# Fitting a minibinder to the strand edge of TonB

A tryptophan presents its broad indole ring on the β-sheet of this target, the energy transducer TonB from Methylococcaceae. The starting design, a 93-residue minibinder, lays its first helix over that ring and pairs its first strand with a nearby TonB strand. Every structure and outcome here is a model's prediction of the interface, and none is a laboratory measurement.

Target sequence: MSRVEPRYPFRAAARGIEGWVEIDITVSPAGTVSDARVVDASPEGIFDRAALEAIRQWRFKPAFRDGRAVEQQATQIVRFRLKKRR

Starting binder: GREALLAAAKAEIKRRIENEPDPDLPDDDDDYAEIIALFFIPLEPGDEGADDPDPPEPYVKVSEQYFDRNGNAKPLRLYRVTADGITLLAEPQ

Structure prediction before any mutation:
Amino acid sequence: MSRVEPRYPFRAAARGIEGWVEIDITVSPAGTVSDARVVDASPEGIFDRAALEAIRQWRFKPAFRDGRAVEQQATQIVRFRLKKRR
Amino acid sequence: GREALLAAAKAEIKRRIENEPDPDLPDDDDDYAEIIALFFIPLEPGDEGADDPDPPEPYVKVSEQYFDRNGNAKPLRLYRVTADGITLLAEPQ
Repeated sequence: MSRVEPRYPFRAAARGIEGWVEIDITVSPAGTVSDARVVDASPEGIFDRAALEAIRQWRFKPAFRDGRAVEQQATQIVRFRLKKRR
Repeated sequence: GREALLAAAKAEIKRRIENEPDPDLPDDDDDYAEIIALFFIPLEPGDEGADDPDPPEPYVKVSEQYFDRNGNAKPLRLYRVTADGITLLAEPQ
């Protein structure tokens, strides 16, 4: 499987802002992301682009039904954390 | 129903992110992102209630995948989500 780590937005890191983005995706029978849409975020508008840019490059294990790969809807929650925020 | 259970699983994950620390990740950098993948896993033939949209004890199966800072996938966690809560079923090795 091939994965791309989301890039932490510079302005958010500099300001100590953490959060998450909820993204609904469709995983194709080939394991690619055929659709991705932000459906919720906290805070709004800060991490959306970074999460979407990463997720569209990911490959997932497809869902199987009766031994056959099928399309699946899934939810991703991308969490952005700062180690030193204690 | 299943949609309500999935929504409850999403809400619980968000609650954990906002209210619970995650001490399991390496801390060699100041900032990073982690991804929690929630998959609606189709029930397999033979699973209880596979064709029943409203079984007596409804549940959904959800997988959770984390990535380390190098982008390597950590072992997949499989959960059963019921009205009583979230139960870890298995971690593949």

Each mutant carries one substitution in the binder and is compared with the reference, the best design up to that point.

## 1. Ile17→Gln

Ile17→Gln is expected to hurt severely. In the binder's first helix, Ile17 rests against TonB's Trp20 and Arg79. With glutamine the model cannot place the binder reliably, so there are no new contacts to interpret. A polar amide is probably a poor partner for a patch that suits a branched hydrocarbon.

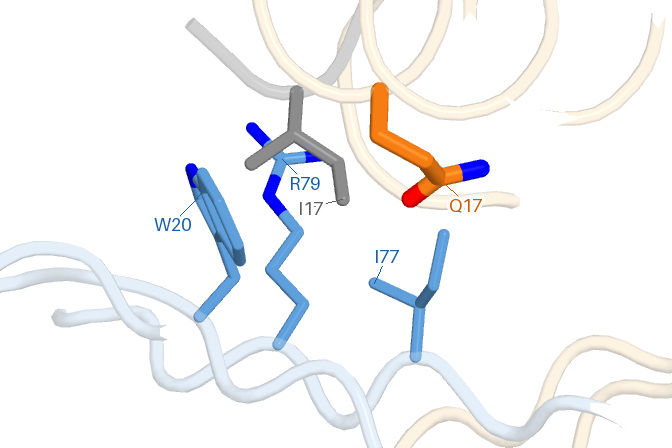
Ile17→Gln overlaid on the reference pose near TonB's Trp20, Ile77 and Arg79, with the old side chain gray, the new one orange and target residues blue. These views use one predicted model apiece and draw its polar contacts as dashes; only those that persist from model to model count as bonds in the text.

## 2. Glu18→Ser

Glu18→Ser is expected to hurt. Glu18, next along the helix, hydrogen-bonds to TonB's Trp20, whereas serine hardly reaches the ring. The binder's Tyr32 also loses a hydrogen bond to the target's Arg81. Gains elsewhere do not compensate, which suggests that position 18 needs an acceptor with enough reach.

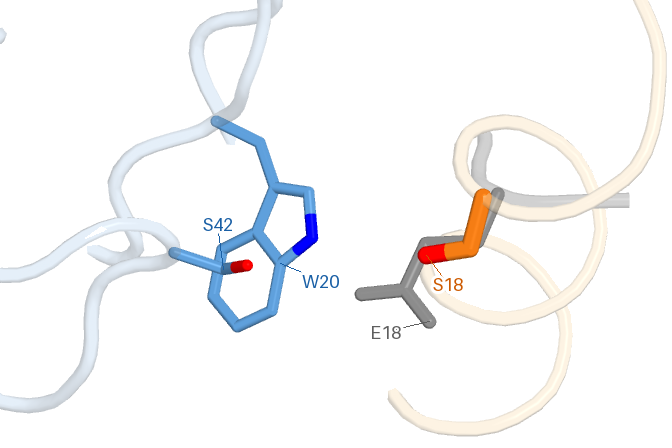
Glu18→Ser beside TonB's Trp20 and Ser42.

## 3. Glu34→Tyr

Glu34→Tyr is expected to help, and this mutant becomes the reference. In the binder's first strand, Glu34 pairs its backbone with TonB's Arg79 and forms a salt bridge with Arg81. Tyr34 instead pairs with Arg81 and lies against Arg81, Leu82 and Lys83.

The binder's Tyr32 now pairs with the target's Lys83, giving up a hydrogen bond to Arg81, and its Ala33 meets the target's Tyr8. The strand has apparently slid two residues along TonB, a step that keeps alternating side chains on the same face of the sheet. This new register may matter more than the ring itself.

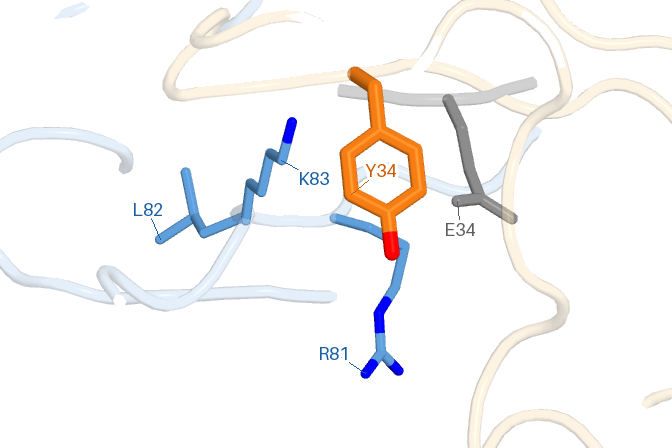
Glu34→Tyr with TonB's Arg81, Leu82 and Lys83, the old binder overlaid on the new pose.

## 4. Asp22→Pro

With Asp22→Pro, no real change is expected, and the reference stays. From a binder loop, Asp22 forms salt bridges with TonB's Arg79 and Arg81; proline keeps only nonpolar contact with Arg81. Charge pairs near the surface compete with water, which may explain why their loss costs so little.

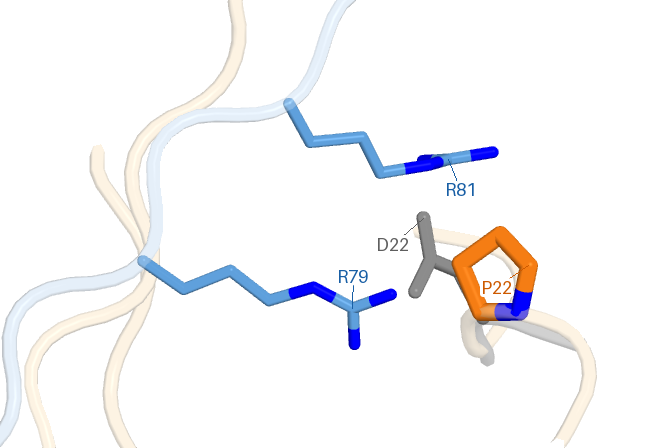
Asp22→Pro near TonB's Arg79 and Arg81.

## 5. Ile35→Val

Ile35→Val is expected to help and is carried forward. Both side chains sit in the first strand against TonB's Pro6 and Phe80, so the contacts do not explain the gain. Valine keeps the β-branching that suits a strand and, being one carbon smaller, may simply fit more comfortably.

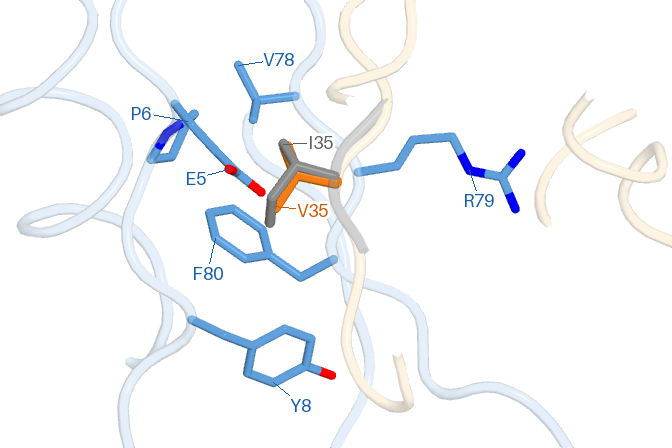
Ile35→Val among TonB residues including Pro6, Tyr8, Val78 and Phe80.

## 6. Leu38→Tyr

The model expects Leu38→Tyr to help, so it joins the reference. Either residue pairs its backbone with TonB's Ile77 and leans on Ile77 and Arg79, while the binder's Phe40 gains contact with the target's Gln76. A flat ring plausibly covers the isoleucine and the arginine's hydrocarbon stem better than leucine does.

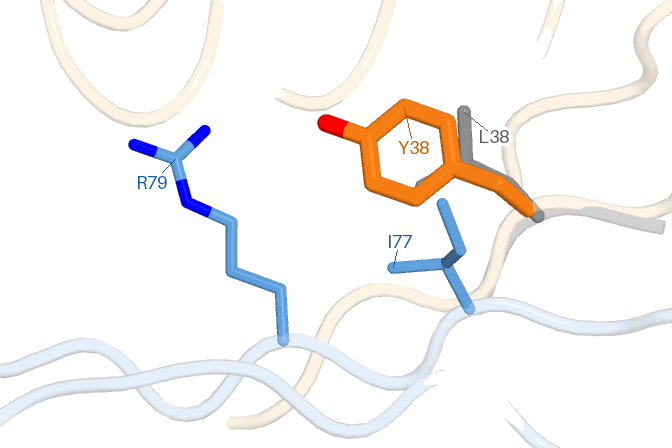
Leu38→Tyr against TonB's Ile77 and Arg79.

## 7. Asp29→Glu

Asp29→Glu is expected to make little difference and is not kept. Asp29, in the loop before the first strand, only grazes TonB's Lys83. Glutamate makes a hydrogen bond to it involving the backbone, but this peripheral link seems to add little.

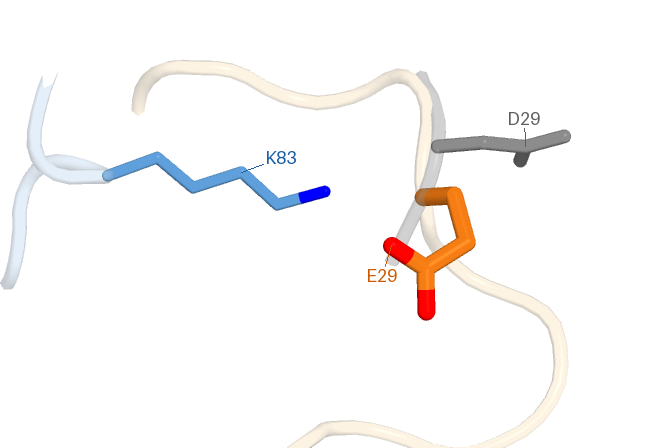
Asp29→Glu beside TonB's Lys83.

## 8. Ala37→Arg

Ala37→Arg is expected to hurt. The small strand residue scarcely meets TonB's Trp58 and Ile77, while arginine reaches onto Trp58. Meanwhile the binder's Phe39 loses the target's Arg3 and Trp58, and its Phe40 loses Gln76. The long, charged side chain probably crowds out an aromatic neighbor that uses this space better.

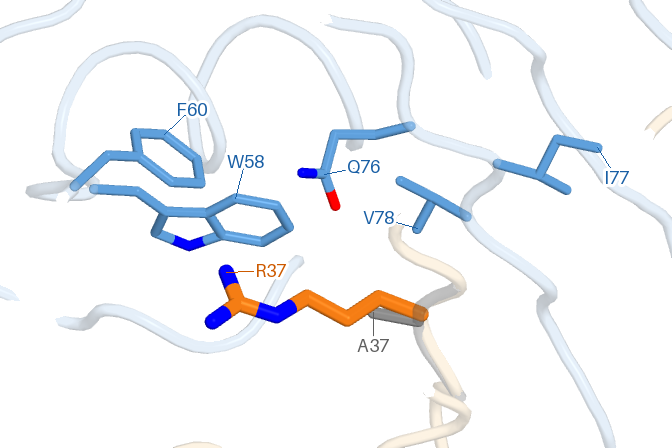
Ala37→Arg near TonB's Trp58, Phe60, Gln76, Ile77 and Val78.

## 9. Asp22→Glu

For Asp22→Glu the expected effect is neutral, and aspartate remains. The longer acid keeps both salt bridges to TonB's Arg79 and Arg81 and adds a backbone hydrogen bond with Arg81. As with proline, this loop position appears forgiving.

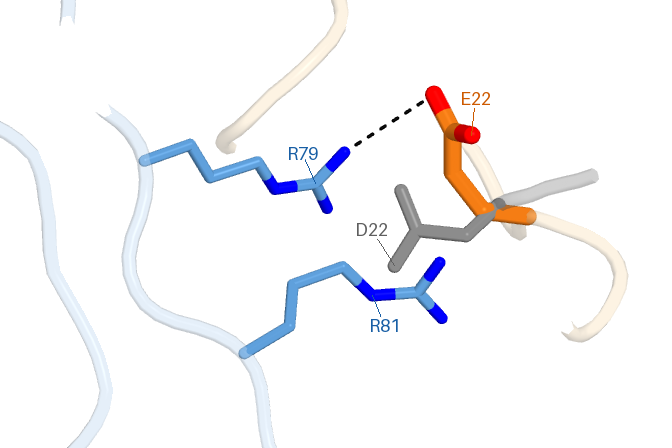
Asp22→Glu facing TonB's Arg79 and Arg81.

## 10. Ala33→Glu

Ala33→Glu is expected neither to help nor to hurt, leaving the reference unchanged. At the start of the strand, alanine touches TonB's Tyr8; glutamate extends to Ala13 and Leu82 as well, and the binder's Asp29 gains a salt bridge with the target's Lys83. Placing a charge in largely nonpolar surroundings may cancel the benefit.

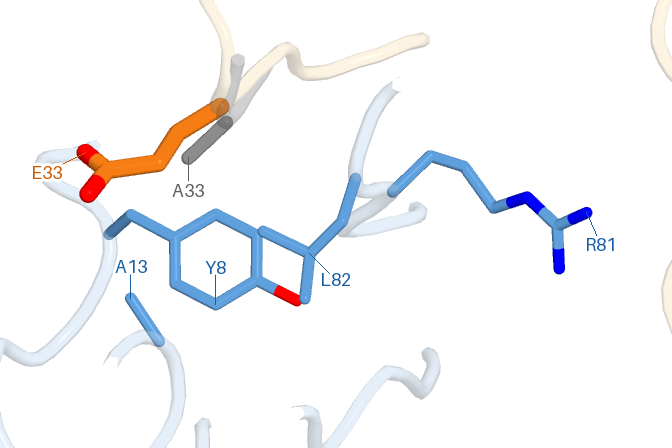
Ala33→Glu with TonB's Tyr8, Ala13, Arg81 and Leu82.

## 11. Tyr38→Trp

Tyr38→Trp is expected to hurt. Tryptophan retains the backbone pairing with TonB's Ile77 and the contacts with Ile77 and Arg79, but the binder's Tyr34 comes off the target's Leu82 and its Phe40 off Gln76. Since tyrosine outperforms both leucine and tryptophan, the site seems to suit a single ring, with the indole perhaps unsettling the strand.

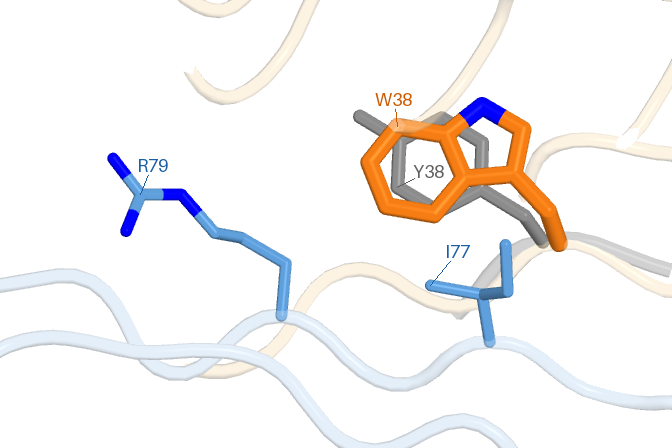
Tyr38→Trp against TonB's Ile77 and Arg79.

## 12. Ile36→Val

Little change is expected from Ile36→Val, and isoleucine stays. Valine preserves the backbone pairing with TonB's Arg79 but loses the side-chain contact, which therefore looks dispensable. The binder's Phe40 leaves the target's Gln76 here too, so that loss alone is unlikely to explain the poorer mutants.

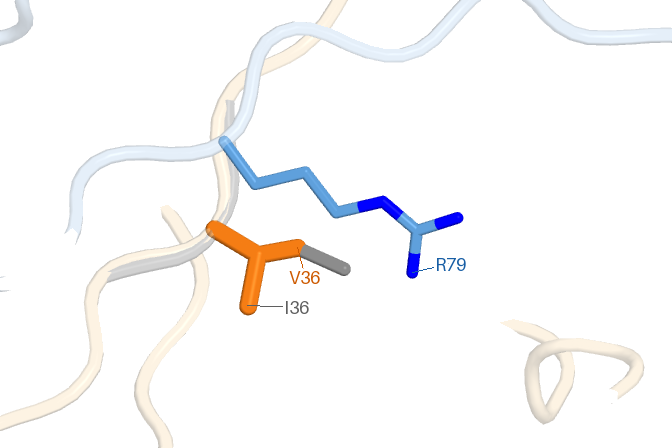
Ile36→Val beside TonB's Arg79.

## 13. Asp22→Pro

Asp22→Pro, now in the reference carrying Val35 and Tyr38, is again expected to make no appreciable difference and is set aside. Proline trades both salt bridges for nonpolar contact with TonB's Arg79 and Arg81, further evidence that the charge is optional.

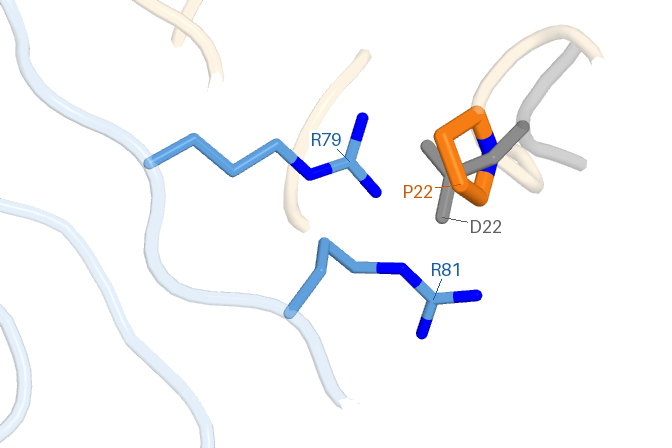
Asp22→Pro with TonB's Arg79 and Arg81.

## 14. Tyr34→Arg

Tyr34→Arg is expected to leave things about level, so tyrosine remains. Arginine gives up the packing against TonB's Arg81, Leu82 and Lys83 but keeps the backbone pairing with Arg81, and the binder's Ile36 picks up contact with that residue. Tyrosine and arginine share a register that the glutamate design lacks, supporting the inference that alignment matters more here than aromatic packing.

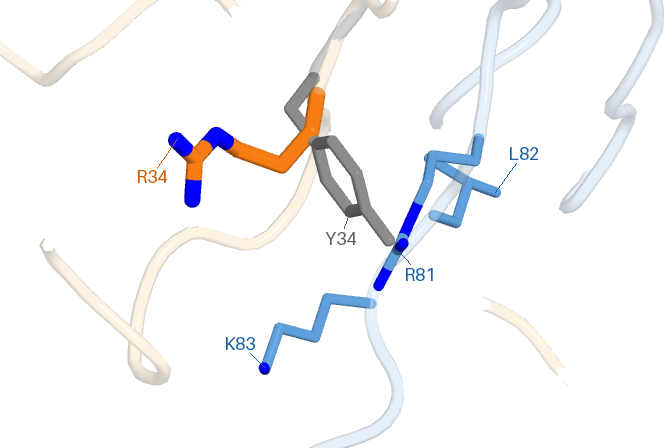
Tyr34→Arg alongside TonB's Arg81, Leu82 and Lys83.

## 15. Phe67→Arg

The prediction is that Phe67→Arg hurts. From the binder's second strand, Phe67 covers Arg3, Glu5 and Pro6 in TonB's N-terminal loop. Arginine abandons them for the target's Trp58, and the binder's Phe39 loses both Arg3 and Trp58. The two phenylalanines probably hold this corner together, and a positive charge may also be unwelcome near Arg3.

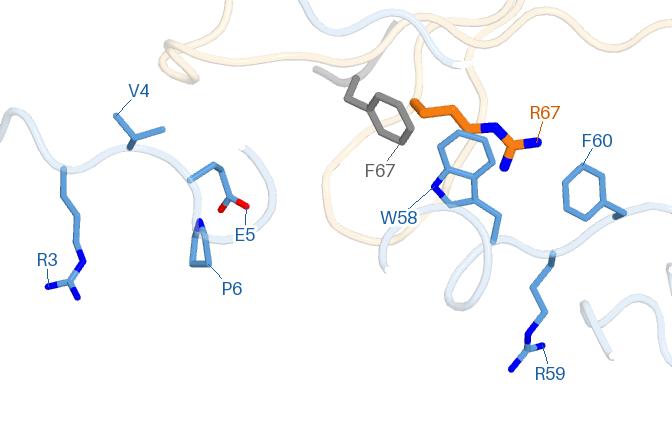
Phe67→Arg near TonB's Arg3, Val4, Glu5, Pro6 and Trp58.

## 16. Asp31→Trp

Asp31→Trp is expected to be roughly neutral and is not adopted. This loop residue exchanges a backbone hydrogen bond with TonB's Lys83 for packing along Lys83, Lys84 and Arg85, while the binder's Phe40 loses its backbone pairing with the target's Thr75. Covering a charged, probably mobile tail seems to bring no net benefit.

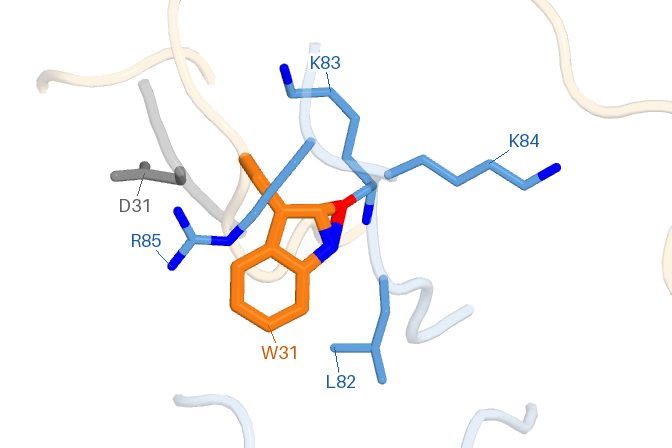
Asp31→Trp with TonB's Leu82, Lys83, Lys84 and Arg85, the old binder overlaid on the new pose.

## 17. Gln65→Trp

Gln65→Trp is expected to hurt. At this second-strand position both residues merely brush TonB's Arg3, and the only contact lost is between the binder's Phe40 and the target's Gln76. The contacts offer no clear explanation, though the large ring finds nothing new to cover.

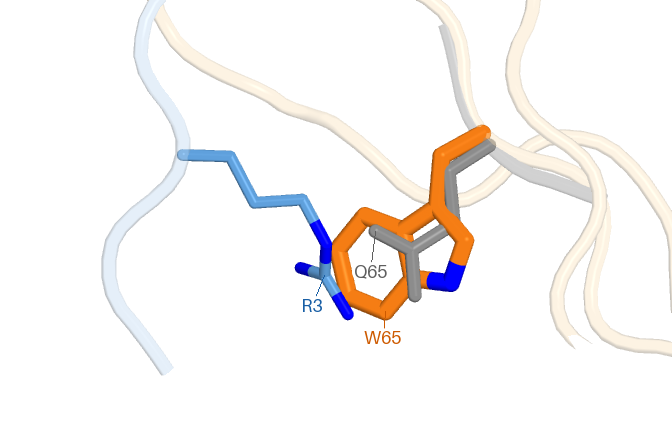
Gln65→Trp near TonB's Arg3.

## 18. Phe39→Tyr

Phe39→Tyr is expected to hurt. In the first strand, Phe39 nestles among TonB's Arg3, Trp58, Phe60 and Gln76. Tyrosine keeps only Gln76 and shifts toward Ala74, away from both target aromatics. The pocket likely has no room or hydrogen-bonding partner for the added hydroxyl.

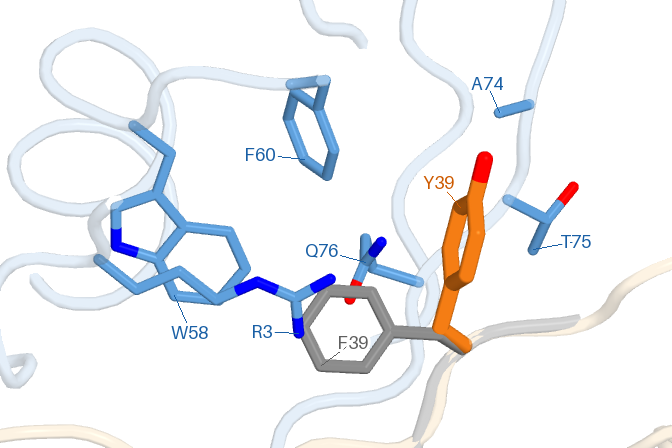
Phe39→Tyr with TonB's Arg3, Trp58, Phe60, Ala74 and Gln76.

## The resulting design

The best design overall is mutant 6, which combines Glu34→Tyr, Ile35→Val and Leu38→Tyr. It is predicted to be far better than the start, with a confidently modelled interface.

Final binder: GREALLAAAKAEIKRRIENEPDPDLPDDDDDYAYVIAYFFIPLEPGDEGADDPDPPEPYVKVSEQYFDRNGNAKPLRLYRVTADGITLLAEPQ

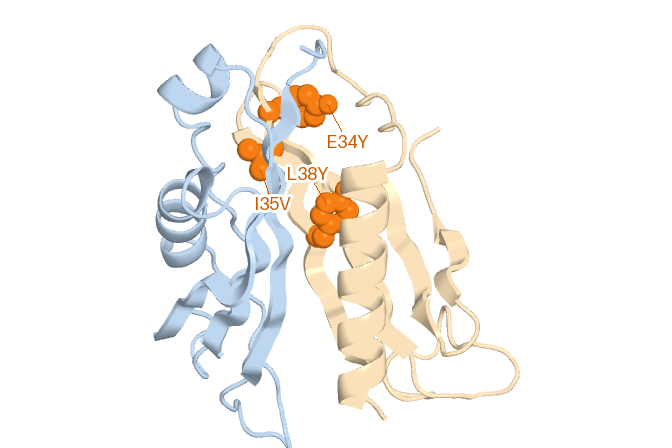
The final complex, with TonB pale blue, the binder pale orange and the side chains that differ from the start as orange spheres.

## What TonB wants from a binder

The predictions favor a strand that extends TonB's sheet, with binder positions 32, 34, 36, 38 and 40 paired through the backbone to the target's Lys83, Arg81, Arg79, Ile77 and Thr75. Along it, they favor tyrosine or arginine over glutamate at 34, valine at 35, a small residue at 37 and tyrosine at 38. Phenylalanine is preferred at 39, against the target's Trp58 and Phe60, and at 67, against its N-terminal loop.

On the helix, they favor a hydrophobic residue at 17 and a long hydrogen-bond acceptor at 18, both meeting TonB's Trp20. The binder's Lys10 and Lys14 form salt bridges with the target's acidic residues nearby, though neither is tested. Positions 22, 29, 31, 33 and 36 tolerate the substitutions tried without gaining from them.

The predictions argue most strongly against glutamine at 17, and also against serine at 18, arginine at 37 or 67, tryptophan at 38 or 65, and a hydroxyl on the ring at 39.